Designing a nanobody against the RNA polymerase subunit Rpo6

The surface that this nanobody covers on Rpo6, a DNA-directed RNA polymerase subunit from the TACK group of archaea, centres on a largely nonpolar loop running into a strand. Helices and an acidic N-terminal segment flank it. All structures and outcomes described here are predictions, with no affinity measured.

Target: MSEECKIELGPPHLTKFERAVIVGVRALQLSIGAPPLIDISKLPKRDALIIAREELRRGLLPITVKRRTQSGKEVLVPLDCLLKKEKEVFGEVPKLM

Starting nanobody: QVQLQESGGGLVQAGGSLRLSCTYSGQISRIFGLGWFRQAPGKERETVATILRRSGYIQYADAVKGRFTISRDNAKDTVYLEMNSLKPEDTAVYYCASRDYGSLNFAFNNWGQGTQVTVSS

Predicted structure:
């Protein structure tokens, strides 16, 4: 039985603006000393942005994405659900270099 | 709140096998990840295996790779630890734990009571 992931508000994928914010914030955390969630010895570069993008790609970030209705009500959408729906719509995203 | 209940511990001979189960309940939608941890007498608690609830992404401690298998059955809200080729050094209290979405410190914040595993030589 497959896991149910219903996207209650907005598109069934991570928007490019949402992606940019998530990657930017995570890269900043890494730059100031947060430990990576992956083994960085196998990455082509140990740059904070590259690490953050790979962590996002692998679904390792325990994040909910905040989305708002026109009335201003906020909905929290699990990031890993958005990534799952994105894969269903667009297919697998290539690994970063 | 999330509640976790372990079962399946016991006494087993070296080289034997044992299967632990952990049933979780309560606010299950909060769970990002699940894991098995163990603590032997006089030692610090250590990670054994972890699994992400939705994606199924798995990580193992080096000491158990190839011998232990973590799995989940989301229909039964249960995570398992299949332990094969058991050694006396695997003797410990085994804990099931979960962590919620929003846990930026990556800590597991919900813990079961533990189940004793004893491996005799």
């Amino acid at each position: 039985m497959s896991e149910e992931c219903k996207i209650e508000l907005g598109p069934p994928h991570l928007t490019k603006f949402e992606r940019a914010v998530i990657v930017g914030v995570r890269a900043l955390q890494l730059s100031i000393g947060a430990p990576p969630l992956i083994d960085i010895s196998k990455l082509p570069k140990r740059d904070a942005l590259i690490i953050a993008r790979e962590e996002l790609r692998r679904g390792l970030l325990p994040i909910t994405v905040k989305r708002r209705t026109q009335s201003g009500k906020e909905v929290l959408v699990p990031l890993d659900c958005l990534l799952k729906k994105e894969k269903e719509v667009f297919g697998e995203v290539p690994k970063l270099m | 709140q999330v509640q976790l209940q372990e079962s399946g511990g016991g006494l087993v001979q070296a080289g034997g096998s044992l299967r632990l189960s952990c049933t979780y309940s309560g606010q299950i939608s909060r769970i990002f990840g699940l894991g098995w941890f163990r603590q032997a007498p006089g030692k610090e608690r250590e990670t054994v295996a972890t699994i992400l609830r939705r994606s199924g992404y798995i990580q193992y401690a080096d000491a158990v790779k190839g011998r232990f298998t973590i799995s989940r059955d989301n229909a039964k809200d249960t995570v398992y630890l299949e332990m094969n080729s058991l050694k006396p050094e695997d003797t410990a209290v085994y804990y099931c734990a979960s962590r919620d979405y929003g846990s930026l410190n990556f800590a597991f914040n919900n813990w079961g009571q533990g189940t004793q595993v004893t491996v005799s030589s």

Numbering runs sequentially along each chain, without an antibody scheme. Initially, binder Phe32 in CDR1 and Leu52 and Tyr57 in CDR2 meet target Leu60, while Tyr101 and Phe106 in CDR3 flank target Pro62. Binder Arg54 and framework Arg72 pair with target Asp80 and Glu3, respectively. Each variant is made from, and compared with, the best design so far, called the working design.

Consider p.Asp100Leu + p.Leu104Ile + p.Phe106Pro, all in CDR3. Predicted affinity is essentially unchanged, and the mutations are not kept. Phe106 lies against target Arg26, Leu37 and Pro62, whereas proline only grazes Leu37. The new Ile104 brushes the same patch and may compensate, while position 100 remains peripheral.

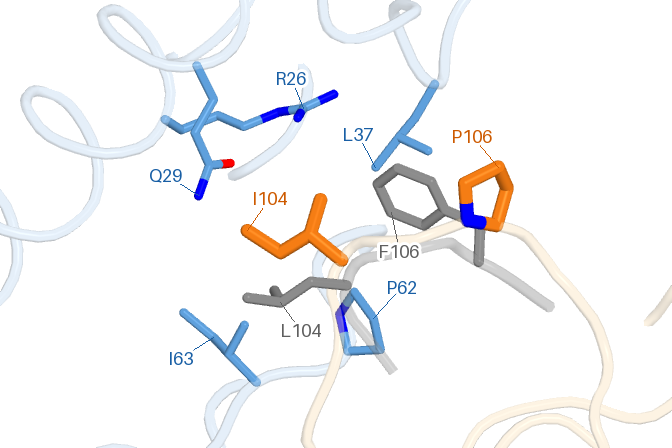
Mutations p.Phe106Pro and p.Leu104Ile near target Arg26, Leu37 and Pro62, with old side chains gray, new ones orange and target residues blue. Throughout, dashed lines are the polar contacts of just the one model drawn; the text counts only contacts that most of the models share.

The p.Leu52Asn variant's affinity is estimated to be higher, and it becomes the working design. Leucine rests against target Leu60, which the polar asparagine hardly reaches, while binder Phe106 gains contact with target Ile63. Giving up a nonpolar contact may let the loops settle better, but the contacts do not establish why.

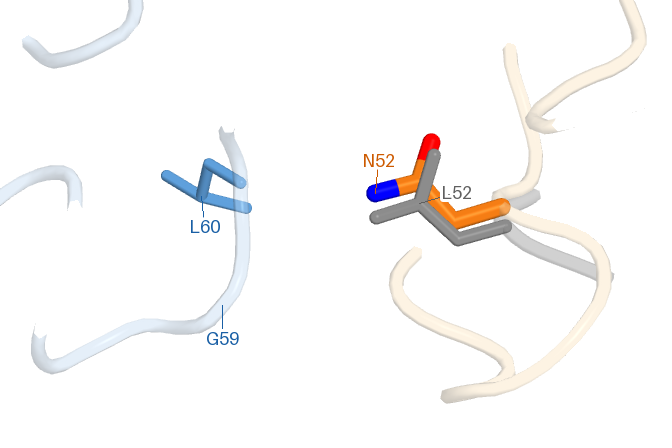
Mutation p.Leu52Asn beside target Gly59 and Leu60.

For binding, p.Ile31Arg + p.Tyr57Val + p.Gly102Asn is predicted to be strongly detrimental. The variant cannot be placed reliably on the target. Beforehand, Ile31 in CDR1 has no lasting contact, Tyr57 covers target Leu60, and Gly102 hydrogen-bonds to the Pro62 backbone. Loss of the aromatic ring is one possible cause, though this variant cannot separate the mutations.

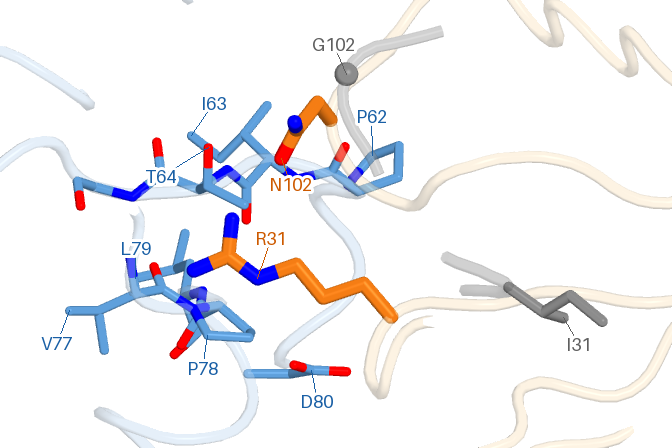
Mutations p.Ile31Arg and p.Gly102Asn, overlaid on the earlier pose, with target Pro62, Thr64, Pro78 and Asp80.

With p.Gly102Asn alone in place, predicted binding rises, and the mutation is carried forward. Asparagine preserves the backbone bond to target Pro62 and adds hydrogen bonds to the backbone and side chain of Thr64. Its short amide, able to donate and accept, appears well matched to this strand. Framework Asn74 also regains a hydrogen bond to target Glu3. The preceding loss therefore probably involves position 31 or 57.

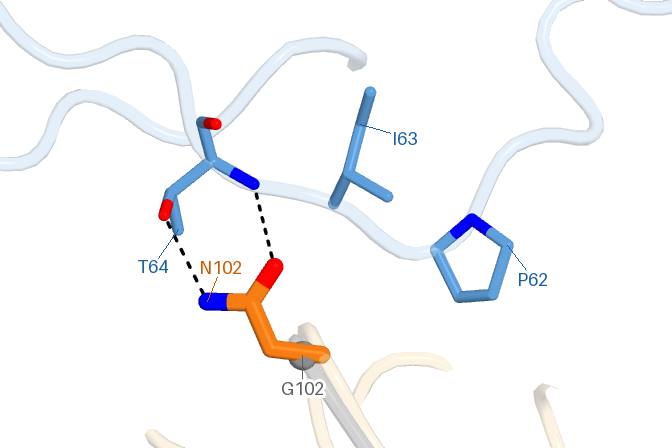
Mutation p.Gly102Asn beside target Pro62, Ile63 and Thr64.

When p.Asn52Leu + p.Ile58Thr + p.Asn102Gly is introduced, modelled binding is greatly weakened. Both accepted mutations are reversed: Leu52 recovers its contact with target Leu60, but Gly102 cannot bond to Thr64. Position 58 in CDR2 stays clear of the target. Binder Arg54, Arg72 and Arg99 also lose contacts, suggesting a wider loosening.

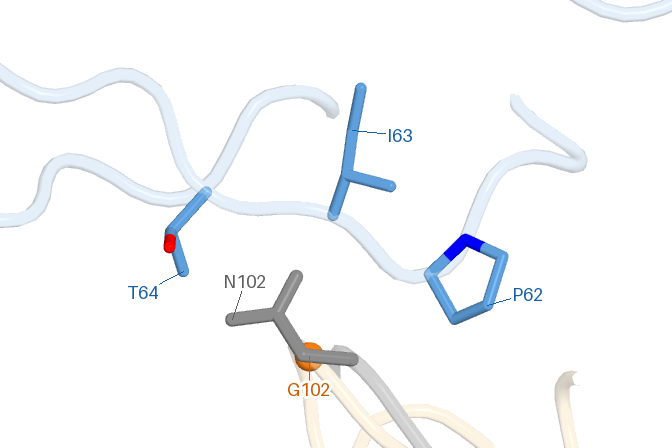
Mutation p.Asn102Gly beside target Pro62, Ile63 and Thr64.

Consider p.Phe106Asp. Predicted affinity drops sharply, and no dependable complex emerges. The phenylalanine occupies a mostly nonpolar patch formed by target Arg26, Leu37, Pro62 and Ile63. Since a variant carrying proline here is tolerated, the likely problem is the cost of burying a carboxylate, more than the missing ring alone.

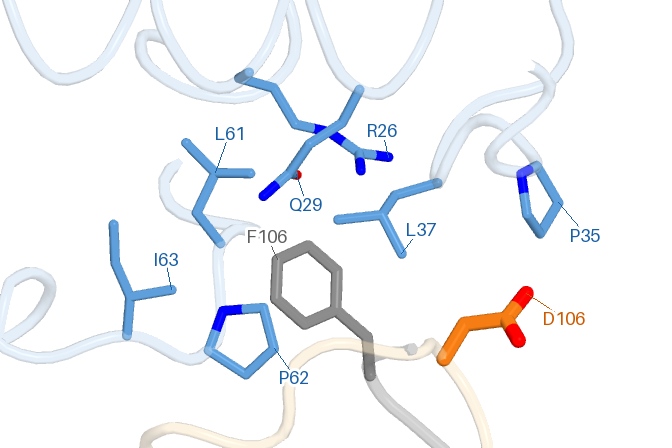
Mutation p.Phe106Asp, overlaid on the earlier pose, among target Arg26, Leu37, Pro62 and Ile63.

The p.Arg30Ser variant's affinity is estimated to be close to that of the working design, which stands. Neither side chain at this CDR1 position engages the target. Binder Arg53 gains a salt bridge to target Glu3 while Arg54 and Asn74 lose hydrogen bonds nearby, apparently an even exchange.

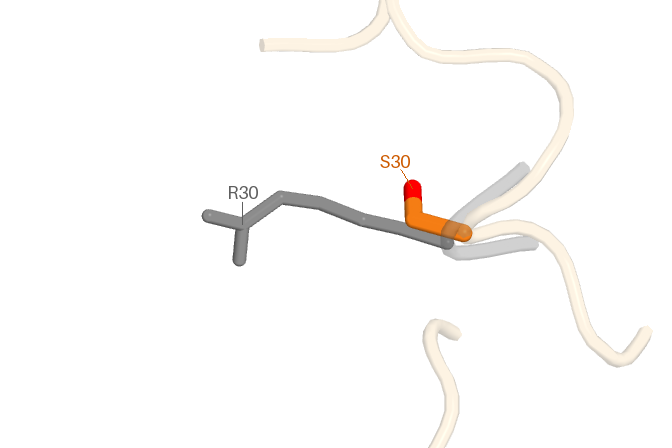
Mutation p.Arg30Ser, with no target residue near enough to draw.

For binding, p.Ile58Thr is predicted to be neutral, and it is not retained. Neither residue holds a contact with the target. Neighbouring binder Gln59 gains a hydrogen bond to the backbone of target Leu37, while Arg72 loses its salt bridge to Glu3. The earlier loss involving Thr58 thus more likely reflects the reversions accompanying it.

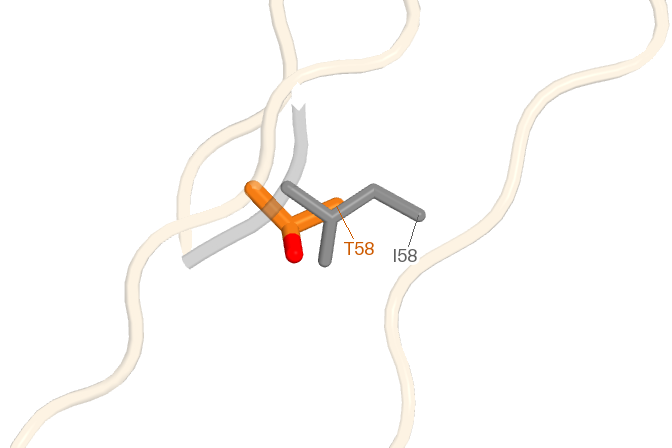
Mutation p.Ile58Thr, with no target residue within drawing range.

With p.Gly33Ser + p.Asp100Pro + p.Leu104Ile in place, computed binding stays level, so the working design is unchanged. Positions 33 in CDR1 and 104 in CDR3 make no persistent contact before or after. Proline at 100, like aspartate, merely skims target Pro62.

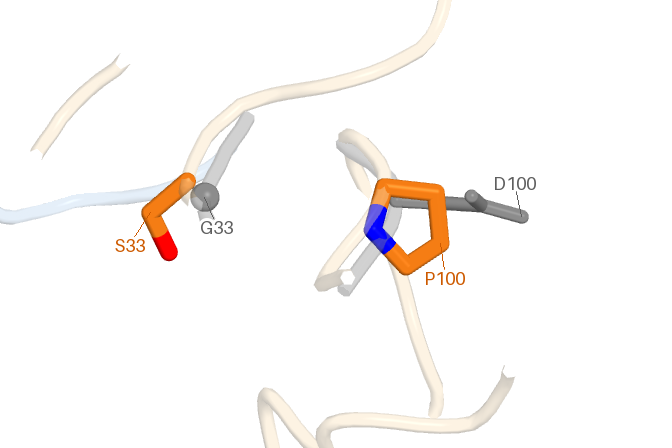
Mutations p.Asp100Pro and p.Gly33Ser, with no target residue close enough to show.

When p.Arg53Lys + p.Asp100Pro + p.Asn109Val is introduced, predicted binding is improved, and all three mutations enter the working design. In CDR2, Arg53 hydrogen-bonds to the backbone of target Ser2, whereas lysine forms a salt bridge with Glu3. Binder Arg54 gains contact with target Lys84 but loses its bond to the Glu4 backbone. In CDR3, Pro100 remains marginal and position 109 stays off the interface. The charge pair is a plausible explanation, as is stiffening by proline, but no mutation is tested alone.

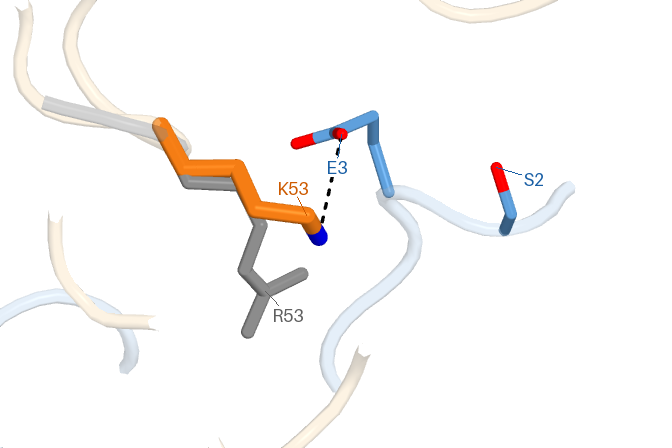
Mutation p.Arg53Lys beside target Ser2 and Glu3.

Consider p.Phe32Leu + p.Arg54Glu + p.Arg99Leu. Predicted affinity is greatly lowered, and the binder's position becomes uncertain. In the working design, Phe32 spans target Leu60, Leu61, Pro62 and Asp80, Arg54 forms a salt bridge with Asp80, and Arg99 in CDR3 leans on Pro62. Glutamate facing Asp80 should be repelled, although the other mutations may also contribute.

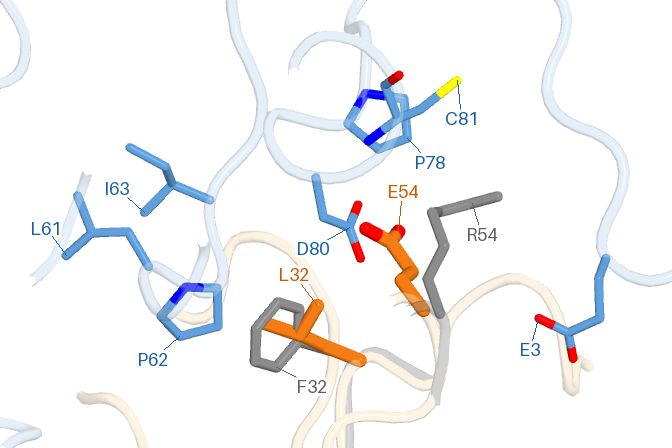
Mutations p.Arg54Glu and p.Phe32Leu, overlaid on the earlier pose, near target Glu3, Pro62, Asp80 and Cys81.

The p.Tyr101Asp variant's affinity is estimated to be far lower, with no credible binding arrangement. Tyrosine lies across target Pro62, Ile63, Thr64 and Pro78 and hydrogen-bonds to Asp80. Aspartate offers little of that surface and would bring negative charge toward Asp80.

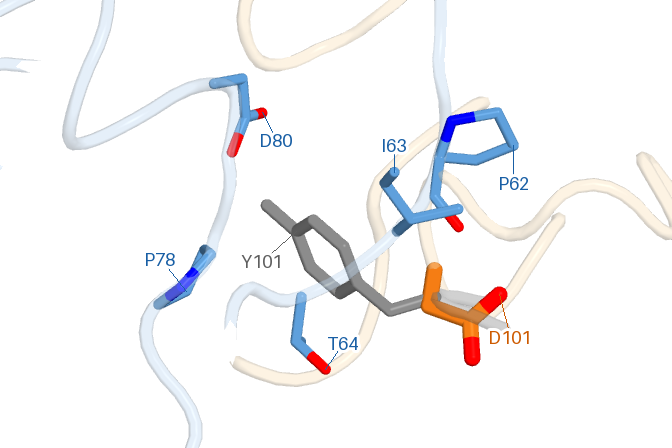
Mutation p.Tyr101Asp, overlaid on the earlier pose, with target Pro62, Thr64, Pro78 and Asp80.

For binding, p.Tyr101Lys is predicted to be severely detrimental, again leaving the complex poorly defined. Lysine could in principle pair with target Asp80, but it lacks a flat face to lay against the prolines. Because both charges fare badly, the site probably depends on tyrosine's shape and hydroxyl.

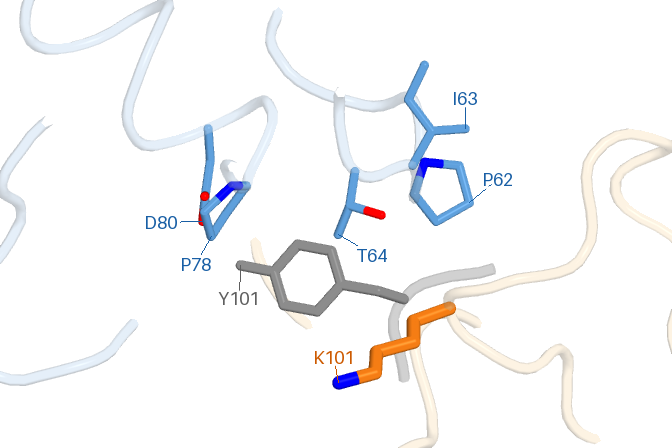
Mutation p.Tyr101Lys with target Pro62, Thr64, Pro78 and Asp80.

With p.Lys53Arg + p.Pro100Leu + p.Asn102Gly in place, predicted binding falls. Arg53 touches target Glu3 without the salt bridge, Gly102 gives up the bonds to Thr64, and position 100 still only brushes Pro62. Binder Arg54 and Tyr101 also lose contact with target Lys84 and Ile63, respectively. The missing polar interactions plausibly explain the decline.

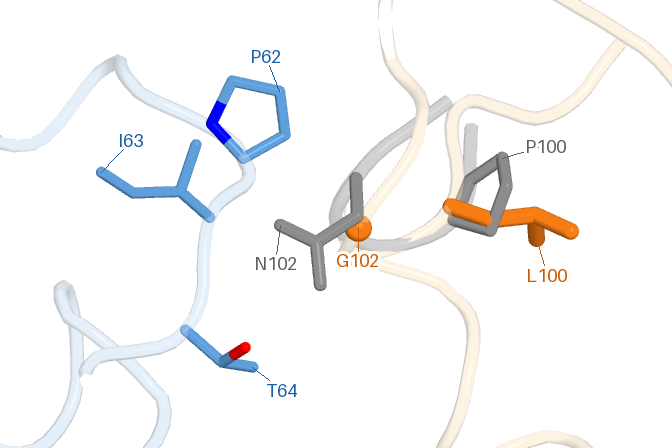
Mutations p.Asn102Gly and p.Pro100Leu near target Pro62, Ile63 and Thr64.

When p.Tyr57Ala + p.Tyr101Trp + p.Phe106Trp is introduced, computed binding is much weakened, and no reliable placement is found. Alanine removes a ring that covers target Leu60 and a hydroxyl that can bond to Arg58. The tryptophans may be too bulky for the sites on either side of Pro62, but the individual effects are unresolved.

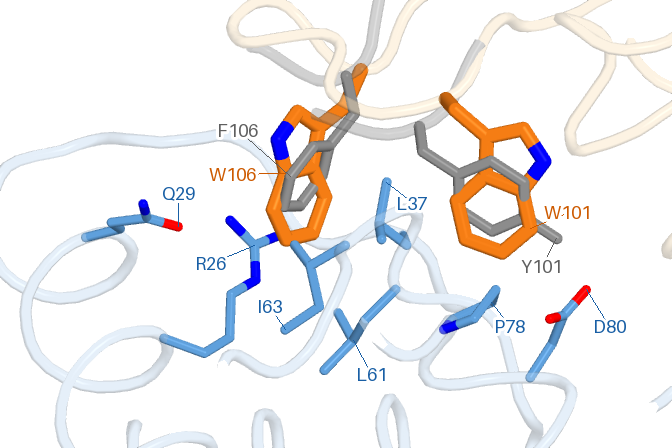
Mutations p.Phe106Trp and p.Tyr101Trp among target Arg26, Leu37, Ile63, Pro78 and Asp80.

Consider p.Asn102Gly by itself. Predicted affinity is lowered by a large margin. The backbone bond to target Pro62 survives, but the bonds to Thr64 disappear, which isolates the value of the asparagine. The contacts do not explain why this reversion costs less alongside mutations at 53 and 100.

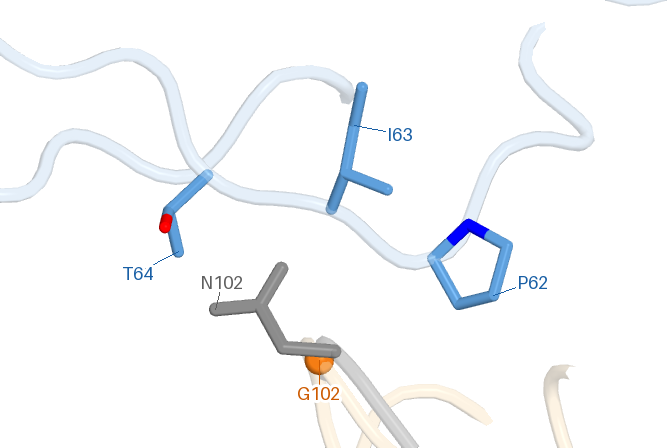
The single mutation p.Asn102Gly beside target Pro62, Ile63 and Thr64.

The p.Phe32Pro + p.Asn52Leu + p.Tyr57Phe variant's affinity is estimated to be far below that of the working design, and its placement is uncertain. All three positions border target Leu60. Proline removes the ring reaching Leu61 and Pro62 and may distort CDR1, leucine undoes a favourable mutation, and phenylalanine lacks the hydroxyl for target Arg58. Any of these could contribute.

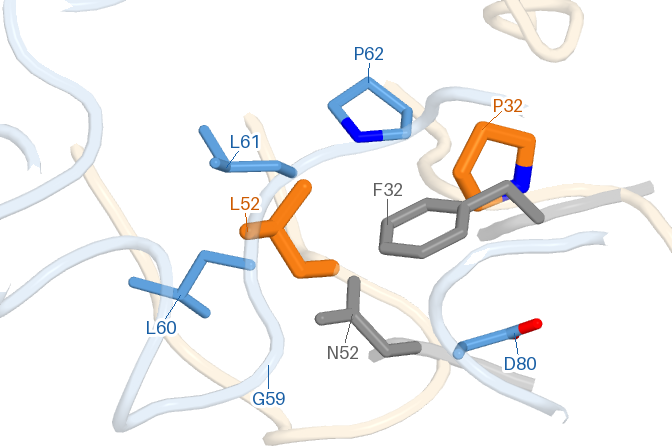
Mutations p.Phe32Pro and p.Asn52Leu near target Leu60, Leu61, Pro62 and Asp80.

The best design overall carries p.Leu52Asn + p.Arg53Lys + p.Asp100Pro + p.Gly102Asn + p.Asn109Val. It is predicted to bind far better than the starting nanobody, with a confidently modelled interface.

Final nanobody: QVQLQESGGGLVQAGGSLRLSCTYSGQISRIFGLGWFRQAPGKERETVATINKRSGYIQYADAVKGRFTISRDNAKDTVYLEMNSLKPEDTAVYYCASRPYNSLNFAFVNWGQGTQVTVSS

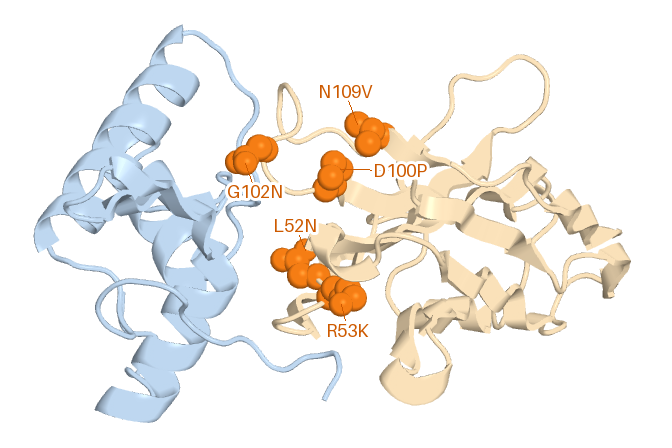
The final complex, with the target pale blue, the binder pale orange and side chains that differ from the start as orange spheres.

Against Rpo6, the predictions favor a binder that grips the stretch from Leu60 to Thr64. The clearest preferences are for tyrosine at binder position 101, reaching target Asp80, asparagine at 102, bonding to target Thr64, and asparagine over leucine at 52. Position 106 suits a nonpolar side chain such as phenylalanine. Phe32, Tyr57 and the positive Lys53 and Arg54, which face target Glu3 and Asp80, also appear worth keeping, although they are only tested in combinations. Positions 30, 58, 100 and 104 seem tolerant. The predictions argue against either charge at 101, aspartate at 106, glycine at 102 and, less certainly, an acidic residue at 54.